Scientist: A tyrosine stands out from the strands of this site, with hydrophobic residues around it. What protein is this?

Colleague: The target is holo-[acyl-carrier-protein] synthase from Buchnera aphidicola subsp. Cinara cedri. The effects on binding, like the structures, come from computation rather than experiment.

Scientist: The target sequence is: MAIIGIGIDVINIFRFKKLIINYGIKIPKKILSKKELIEYSYTHKKEKFLAIRFSIKEAIAKAIGISIFKNNFLNNCEIFYNKKKKIQLTTLGYIKKIFKKSQVKKIFLSVTDSNKHTYAIAILEK

The starting minibinder, of 63 residues, is: MKFDKGLKELDKPKLLDEEEKKELLKQAEELAKEGGYSIEEVVELVKKQMKEMEKEAKEAAKQ

The predicted pose of the binder on its target:
Amino acid sequence: MAIIGIGIDVINIFRFKKLIINYGIKIPKKILSKKELIEYSYTHKKEKFLAIRFSIKEAIAKAIGISIFKNNFLNNCEIFYNKKKKIQLTTLGYIKKIFKKSQVKKIFLSVTDSNKHTYAIAILEK
Amino acid sequence: MKFDKGLKELDKPKLLDEEEKKELLKQAEELAKEGGYSIEEVVELVKKQMKEMEKEAKEAAKQ
């Protein structure tokens, strides 16, 4: 039972509202996987959807020790909720190779939100 | 370049207020229980990262 790393992030949700107004669809295309983009199209509270995904992906990146701006991390770090409504991660492309190389076997994720902020924690275990 | 500036602003180090710290520590305890980790160990790791974030934010502010 060995923790490889832990990451945290806190994001103000309103900042995403401003980004969507200024840049439109370019923002979700930079942050989301293809599957997540489909979910985004159905979502009413788009700024919260983006804030949750960005903050947990930031937390995961800090836990593994890589930059979110390299290797298409944001697009290849796919977030979904399982049938028990637990937040989960699927790694794609080169990011899958990085996680295997780091010997990641278990991933524990938590995200909560208020009216103003999302709060994210990621724990990676080998 | 101009478009990426907005995303990079989200990634900049930030100072956490006391309410934000309290929420993160509560989350850390709950996540430790879920993972079967020592609550004390996980909380200390989270506190360490919060201090690192504050240190980076203070260094950035000196520019």

How do they meet?

Colleague: The binder's first helix lies against the target's helices and loop residue F69. Its second and third helices cover the target's strands, including that tyrosine, Y119. Every mutation is in the binder, and each variant is compared with the parent sequence, the best design so far.

Scientist: Take L to I at position 7, L to A at position 10 and E to D at position 20. On the target, L7 touches K30, I31 and F69; L10 touches R15, F16, L19 and F54; and E20 meets V10, H117 and Y119. What's the predicted effect on binding?

Colleague: Positive, so this becomes the parent sequence. I7 picks up target F54 as A10 gives it up, and D20 hydrogen bonds to target Y119. The first helix may seat better, but no single mutation can take the credit.

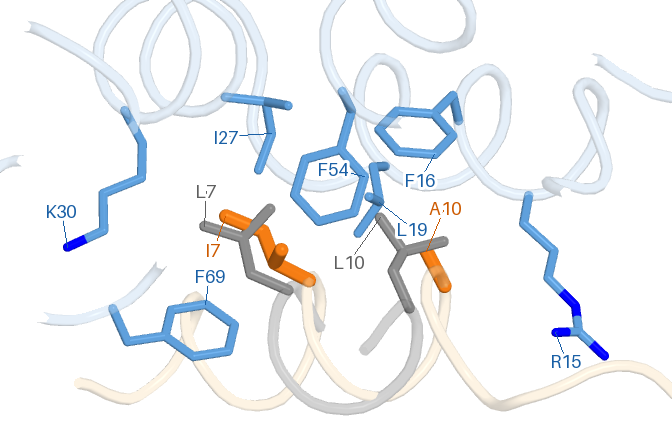
L to I at position 7 and L to A at position 10, with old side chains gray, new ones orange, and target residues including R15, F54 and F69 blue. In every panel, a dashed line is a polar contact in that particular model; the text follows the consensus of the predictions, so the two can differ.

Scientist: K14 rests against target H117, and V46 against target I6, I8 and I121. Is a variant with K to F at position 14 and V to T at position 46 expected to bind worse?

Colleague: No, about equally, and the parent sequence stays. F14 adds target V10, I11 and N12, while the more polar T46 only grazes the isoleucines. A gain and a loss may cancel.

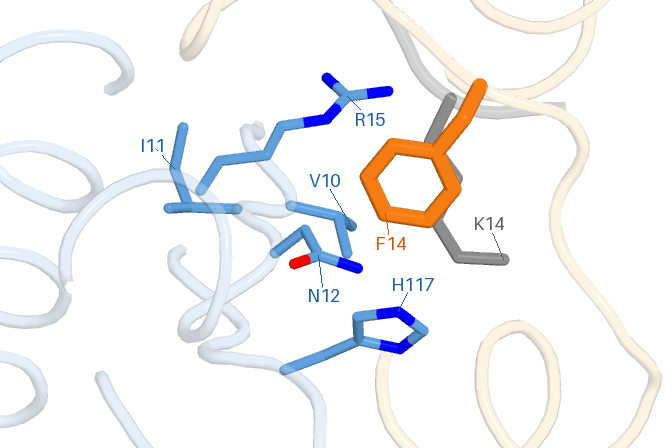
K to F at position 14, with target V10, I11, N12 and H117.

Scientist: In the third helix, L45 touches target I6 and M50 touches target I8. Tell me whether L to Y at position 45 with M to L at position 50 gains or loses predicted affinity.

Colleague: It loses a great deal. Both new side chains keep the same partners, so the contacts don't explain the drop.

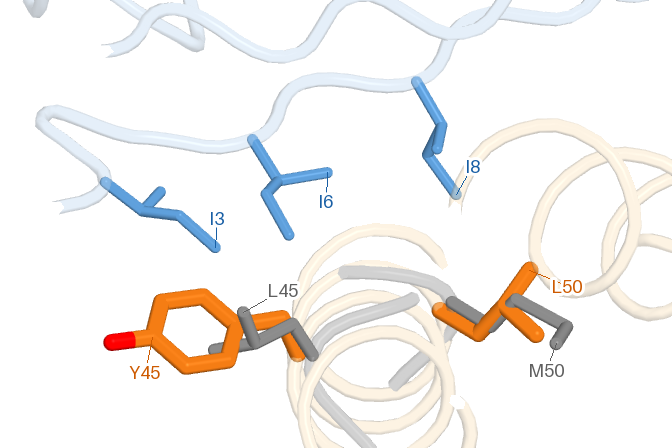
L to Y at position 45 and M to L at position 50, with target I3, I6 and I8.

Scientist: Now pair G to W at position 6 with L to Y at position 45. G6 hardly reaches target L19, and L45 sits on target I6. What's the modelled effect?

Colleague: Negative. W6 reaches target L19, Y23 and I27, but binder F3 and A10 lose Y23 and L19 respectively, perhaps crowded out. Y45, still on target I6, is also suspect, being in both losing variants.

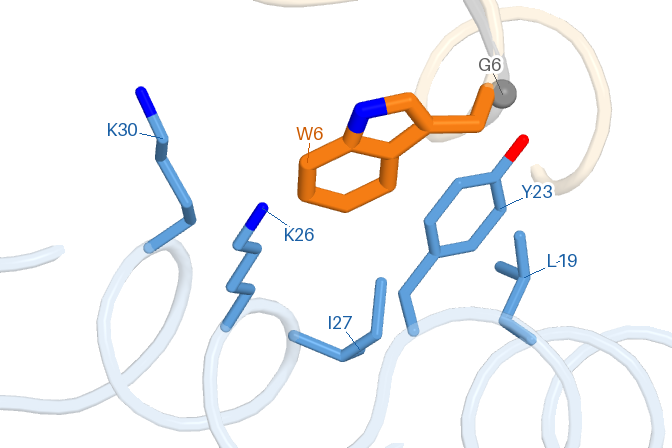
G to W at position 6, with target L19, Y23 and I27.

Scientist: F3 lies among target Y23, K26, I27 and K30, while E23 touches target Y119 and hydrogen bonds to T112. Is F to L at position 3 with E to K at position 23 predicted to bind worse?

Colleague: No, better, and both mutations enter the parent sequence. L3 keeps the same neighbours, and K23 keeps target Y119 without the hydrogen bond. Apparently neither the ring nor that bond is essential, though the source of the gain is unclear.

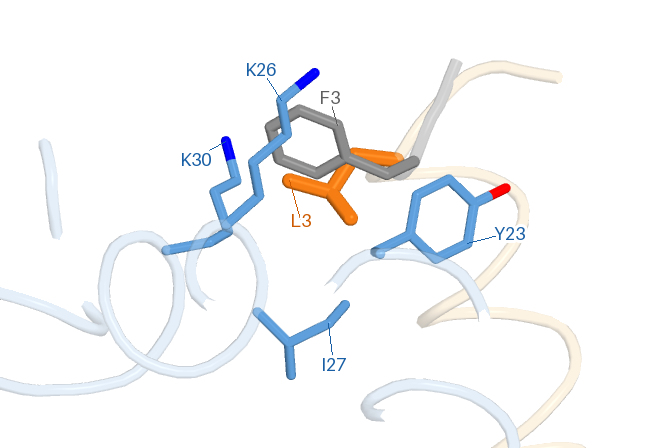
F to L at position 3, with target Y23, K26, I27 and K30.

Scientist: K8 touches target F69. Q27 hydrogen bonds to the side chain of target S110 and the backbone of S110 and Y119. Does K to F at position 8 with Q to L at position 27 gain or lose computed affinity?

Colleague: It loses affinity. F8 adds target I31 and F54, and L27 fits against the strands, but its side chain cannot hydrogen bond. Leaving those polar groups unpartnered may cost more than the added packing returns.

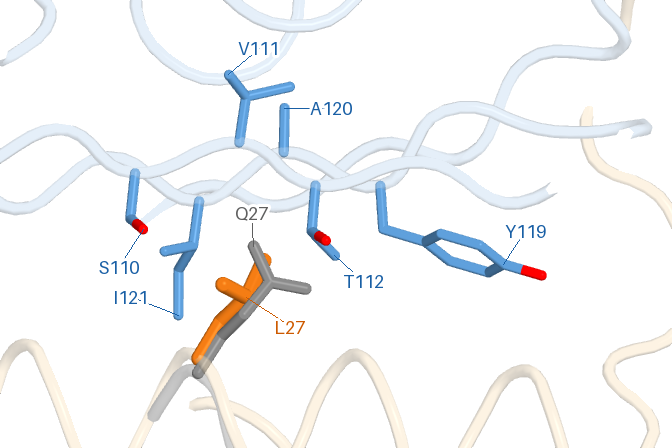
Q to L at position 27, with target S110, T112, Y119 and I121.

Scientist: L31 nestles among target F108, L109, S110, I121 and I123, and V46 touches I121. What's the predicted effect of L to K at position 31 with V to Y at position 46?

Colleague: Strongly negative. K31 hydrogen bonds to the backbone of target L109 but leaves F108, I121 and I123, while Y46 shifts to target I8. A charged group probably suits that hydrophobic patch poorly, though the tyrosine may contribute.

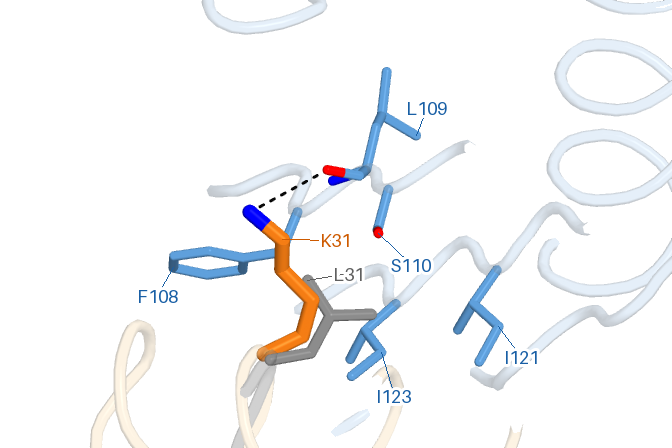
L to K at position 31, with target F108, L109, I121 and I123.

Scientist: Consider L to Y at position 3 and Q to G at position 49. L3 contacts target Y23, K26, I27 and K30, and Q49 lies along target I6 and I8. Is modelled binding worse?

Colleague: Yes, worse. Y3 keeps those partners, but G49 scarcely reaches target I8, and binder M50 loses it. Glycine removes packing and can loosen a helix, making it a plausible cause.

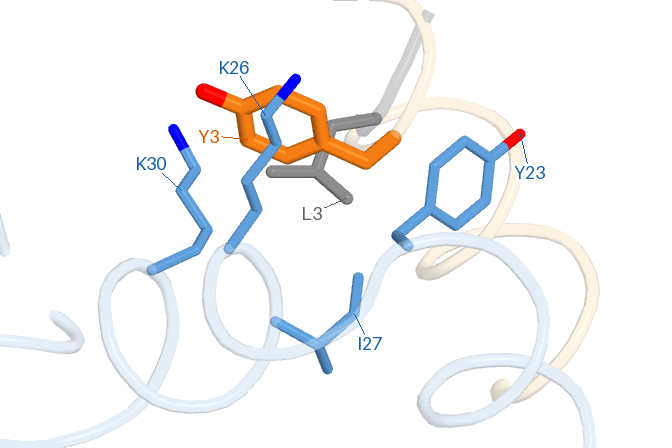
L to Y at position 3, with target Y23, K26, I27 and K30.

Scientist: I7 touches target K30, F54 and F69, and L31 covers the patch around target F108. Tell me whether I to V at position 7 with L to R at position 31 gains or loses expected affinity.

Colleague: It loses heavily. V7 keeps its partners and adds target L74, whereas R31 retains only target S110, with a hydrogen bond. Uncovering the hydrophobic patch again looks costly.

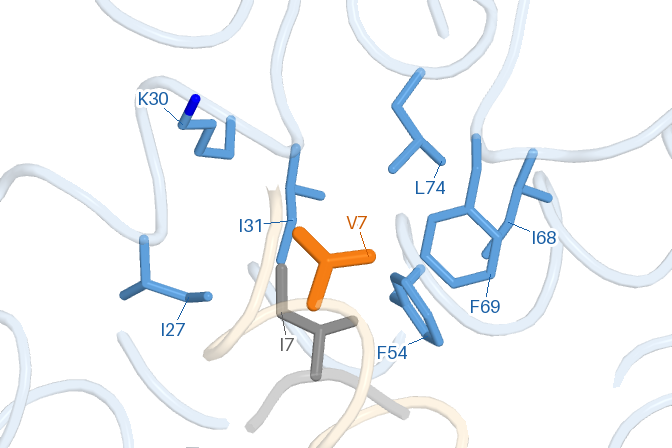
I to V at position 7, with target K30, F54, F69 and L74.

Scientist: D4 forms a salt bridge with target K30 and touches F69, and V42 touches target I123. What's the computed effect of D to W at position 4 with V to I at position 42?

Colleague: Neutral, so neither is kept. W4 lies against target K30, F69 and L74, and I42 stays on I123. The new packing may offset the lost salt bridge.

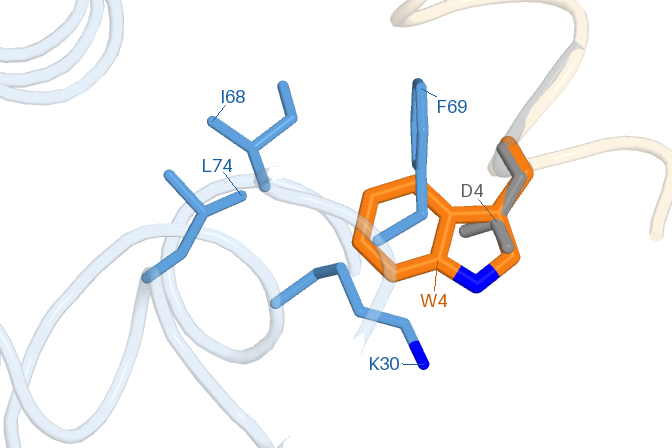
D to W at position 4, with target K30, F69 and L74.

Scientist: Next are D to E at position 4, in that same salt bridge, and A to G at position 10, where alanine touches target R15, F16 and L19. Is this variant predicted to bind worse?

Colleague: Yes, worse. E4 preserves the salt bridge, but G10 only brushes target R15. Alanine's methyl group probably supplies useful packing and helix stability, although the mutations aren't separated.

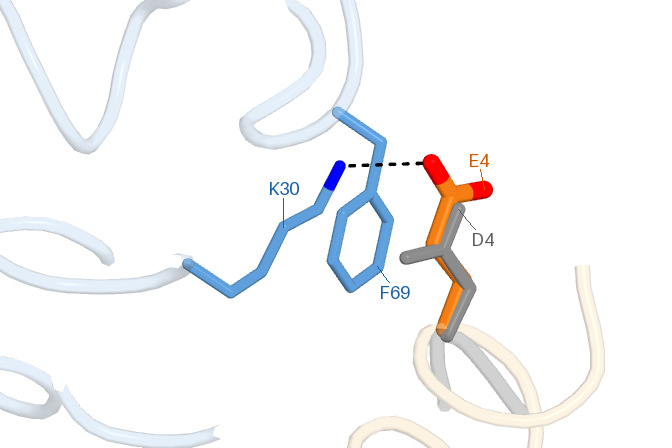
D to E at position 4, with target K30 and F69.

Scientist: Take G to V at position 6, I to V at position 7 and L to F at position 24. On the target, G6 grazes L19, I7 touches K30, F54 and F69, and L24 touches V10, Y119 and I121. Is affinity gained or lost?

Colleague: Neither; predicted affinity is about unchanged, and the parent sequence stays. V6 meets target L19 and Y23, and F24 adds target I8 and D9, but V7 loses K30. These hydrophobic replacements seem to trade one contact for another.

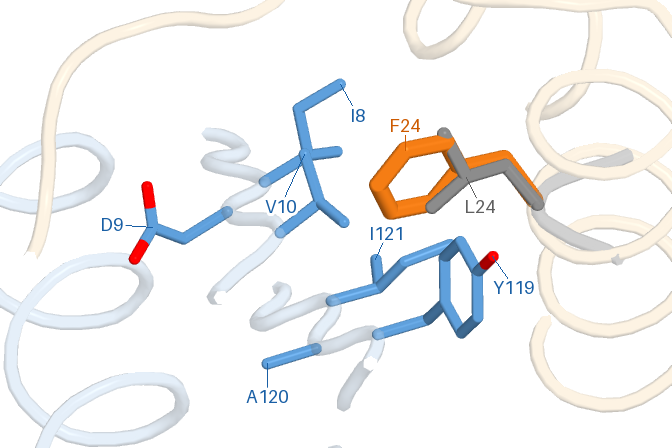
L to F at position 24, with target I8, V10, Y119 and I121.

Scientist: D11 touches target I11 and F54, near the like charges of D9 and E58. D20 hydrogen bonds to target Y119, and A28 just reaches I121. What's the modelled effect of D to M at position 11, D to E at position 20 and A to Y at position 28?

Colleague: Strongly negative. Yet M11 meets target F54, I68 and F69, E20 keeps the hydrogen bond, and Y28 meets target I6, I121 and I123. The tyrosine may be too bulky, but the contacts give no clear explanation.

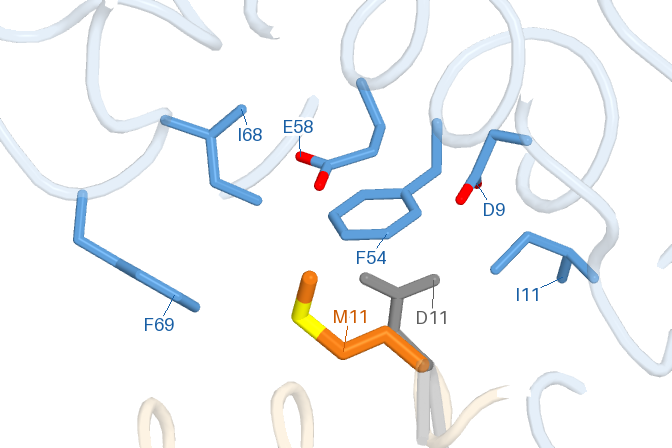
D to M at position 11, with target D9, F54, E58 and F69.

Scientist: Suppose D to M at position 11 and D to E at position 20 come instead with G to N at position 6. The aspartates start with those same contacts, and G6 skims target L19. Is expected binding worse?

Colleague: Yes, worse. N6 hydrogen bonds to target Y23, E20 still bonds to Y119, and M11 touches target I11, R15, F16 and F54. Both variants with M11 and E20 lose, so at least one aspartate may be worth keeping, despite the apparent repulsion at position 11.

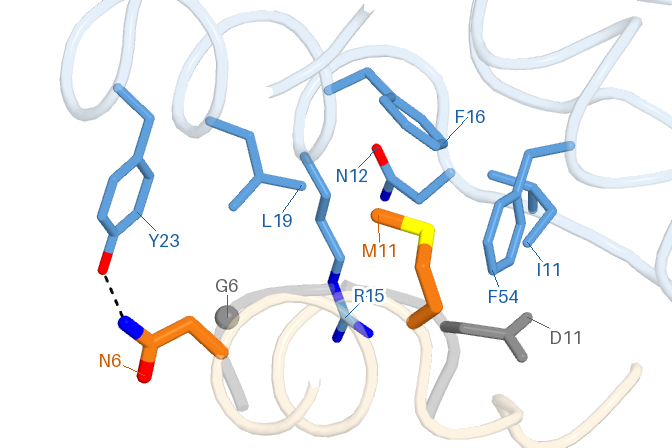
D to M at position 11 and G to N at position 6, with target R15, F16, Y23 and F54.

Scientist: L31 covers the patch around target F108, while loop residue Y37 touches target I3 and F108 and hydrogen bonds to E125. Does L to R at position 31 with Y to E at position 37 gain or lose predicted affinity?

Colleague: It loses a great deal. The binder can't be placed reliably, so its new contacts are unknown. Putting charges by a hydrophobic surface, including an acid near target E125, is a plausible cause.

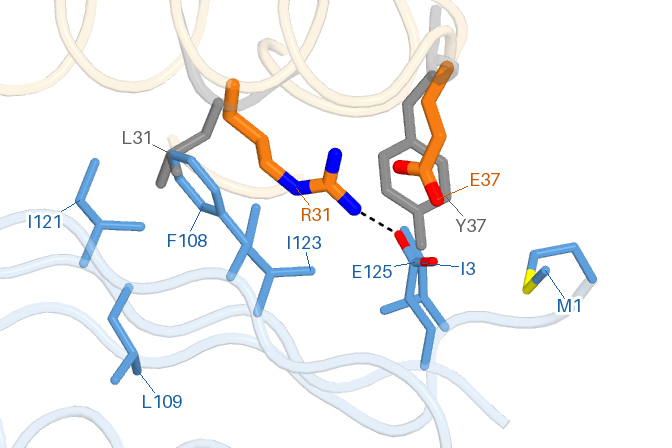
L to R at position 31 and Y to E at position 37, with target I3, F108, I123 and E125.

Scientist: What's the computed effect of L to Q at position 24 with Y to F at position 37? L24 sits on target V10, Y119 and I121, and Y37 has that bond to target E125.

Colleague: Negative. Q24 hydrogen bonds to the backbone of target A120 and touches I8 and I121, but leaves V10 and Y119. F37 adds target I123 but lacks the hydroxyl that bonds to E125. Either loss could matter.

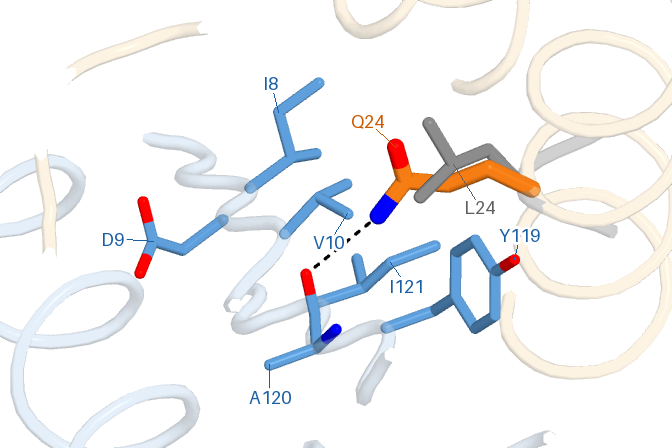
L to Q at position 24, with target V10, Y119, A120 and I121.

Scientist: Binder M1 makes only glancing contact with target Y23, and L31 occupies its hydrophobic patch. Is M to R at position 1 with L to Q at position 31 predicted to bind worse?

Colleague: Yes, far worse. R1 finds no lasting partner, and Q31 touches only target S110. Glutamine is uncharged, so the common problem at position 31 is probably lost hydrophobic packing rather than charge alone.

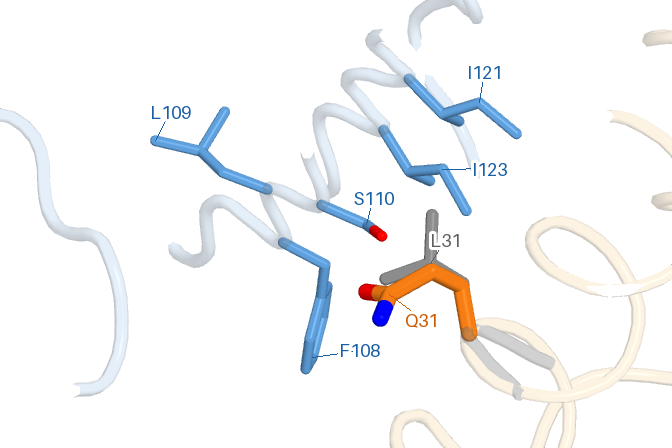
L to Q at position 31, with target F108, S110, I121 and I123.

Scientist: K23 leans on target Y119, and M53 on target I8, D9 and V10. Tell me whether K to I at position 23 with M to F at position 53 gains or loses modelled affinity.

Colleague: It gains affinity and becomes the parent sequence. I23 stays on target Y119, and F53 covers target I8 and V10. Less flexible hydrophobic side chains may suit these nonpolar surfaces, though their separate contributions are unknown.

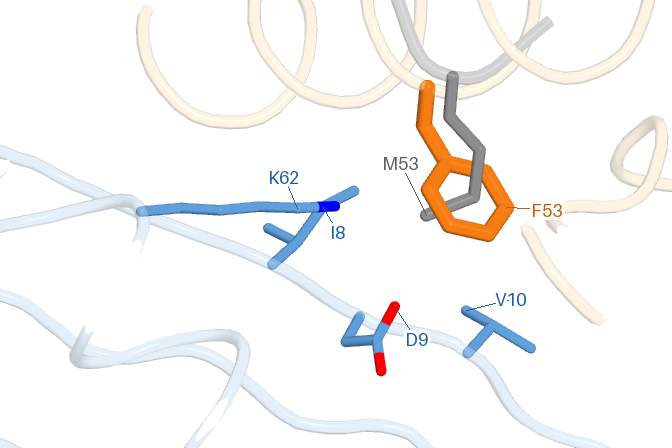
M to F at position 53, with target I8, D9, V10 and K62.

Scientist: Which design is best overall?

Colleague: That one, which is predicted to bind far better than the start. It carries L3, I7, A10, D20, I23 and F53, and its sequence is: MKLDKGIKEADKPKLLDEEDKKILLKQAEELAKEGGYSIEEVVELVKKQMKEFEKEAKEAAKQ

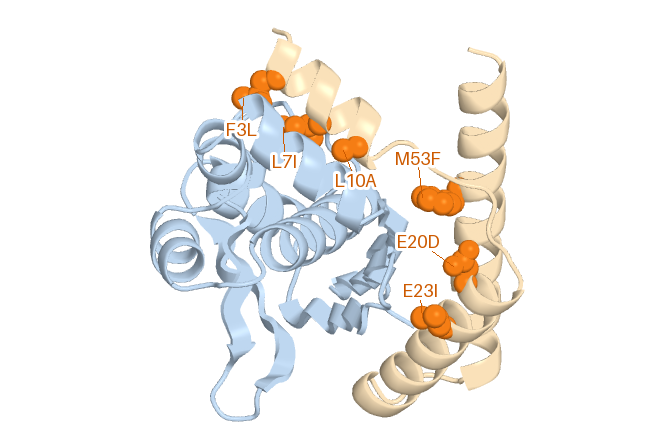
The whole final complex, with the target pale blue, the binder pale orange and side chains that differ from the start as orange spheres.

Scientist: So what does this target want from a binder?

Colleague: The predictions favor hydrophobic cover for the target's strands. The clearest case is binder L31 against target F108, I121 and I123, since every variant with a polar or charged replacement fares far worse. Binder I23, L24 and F53 extend that cover over target Y119, V10 and I8. They also favor keeping the binder's hydrogen bonds: Q27 to target S110 and Y119, D20 to Y119, and Y37 to E125. Against the target's helices, the preferred binder side chains are modest aliphatic ones: L3, I7 and A10.

Scientist: And what should a design avoid?

Colleague: Because the mutations come in groups, each assignment is an inference. Besides polar residues at binder position 31, the predictions disfavor variants with glutamine at 24, leucine at 27, glycine at 10 or 49, tyrosine at 28 or 45, or M11 together with E20. Extra bulk often adds contacts without improving predicted binding, so they favor side chains that fit the hydrophobic surface while preserving those hydrogen bonds.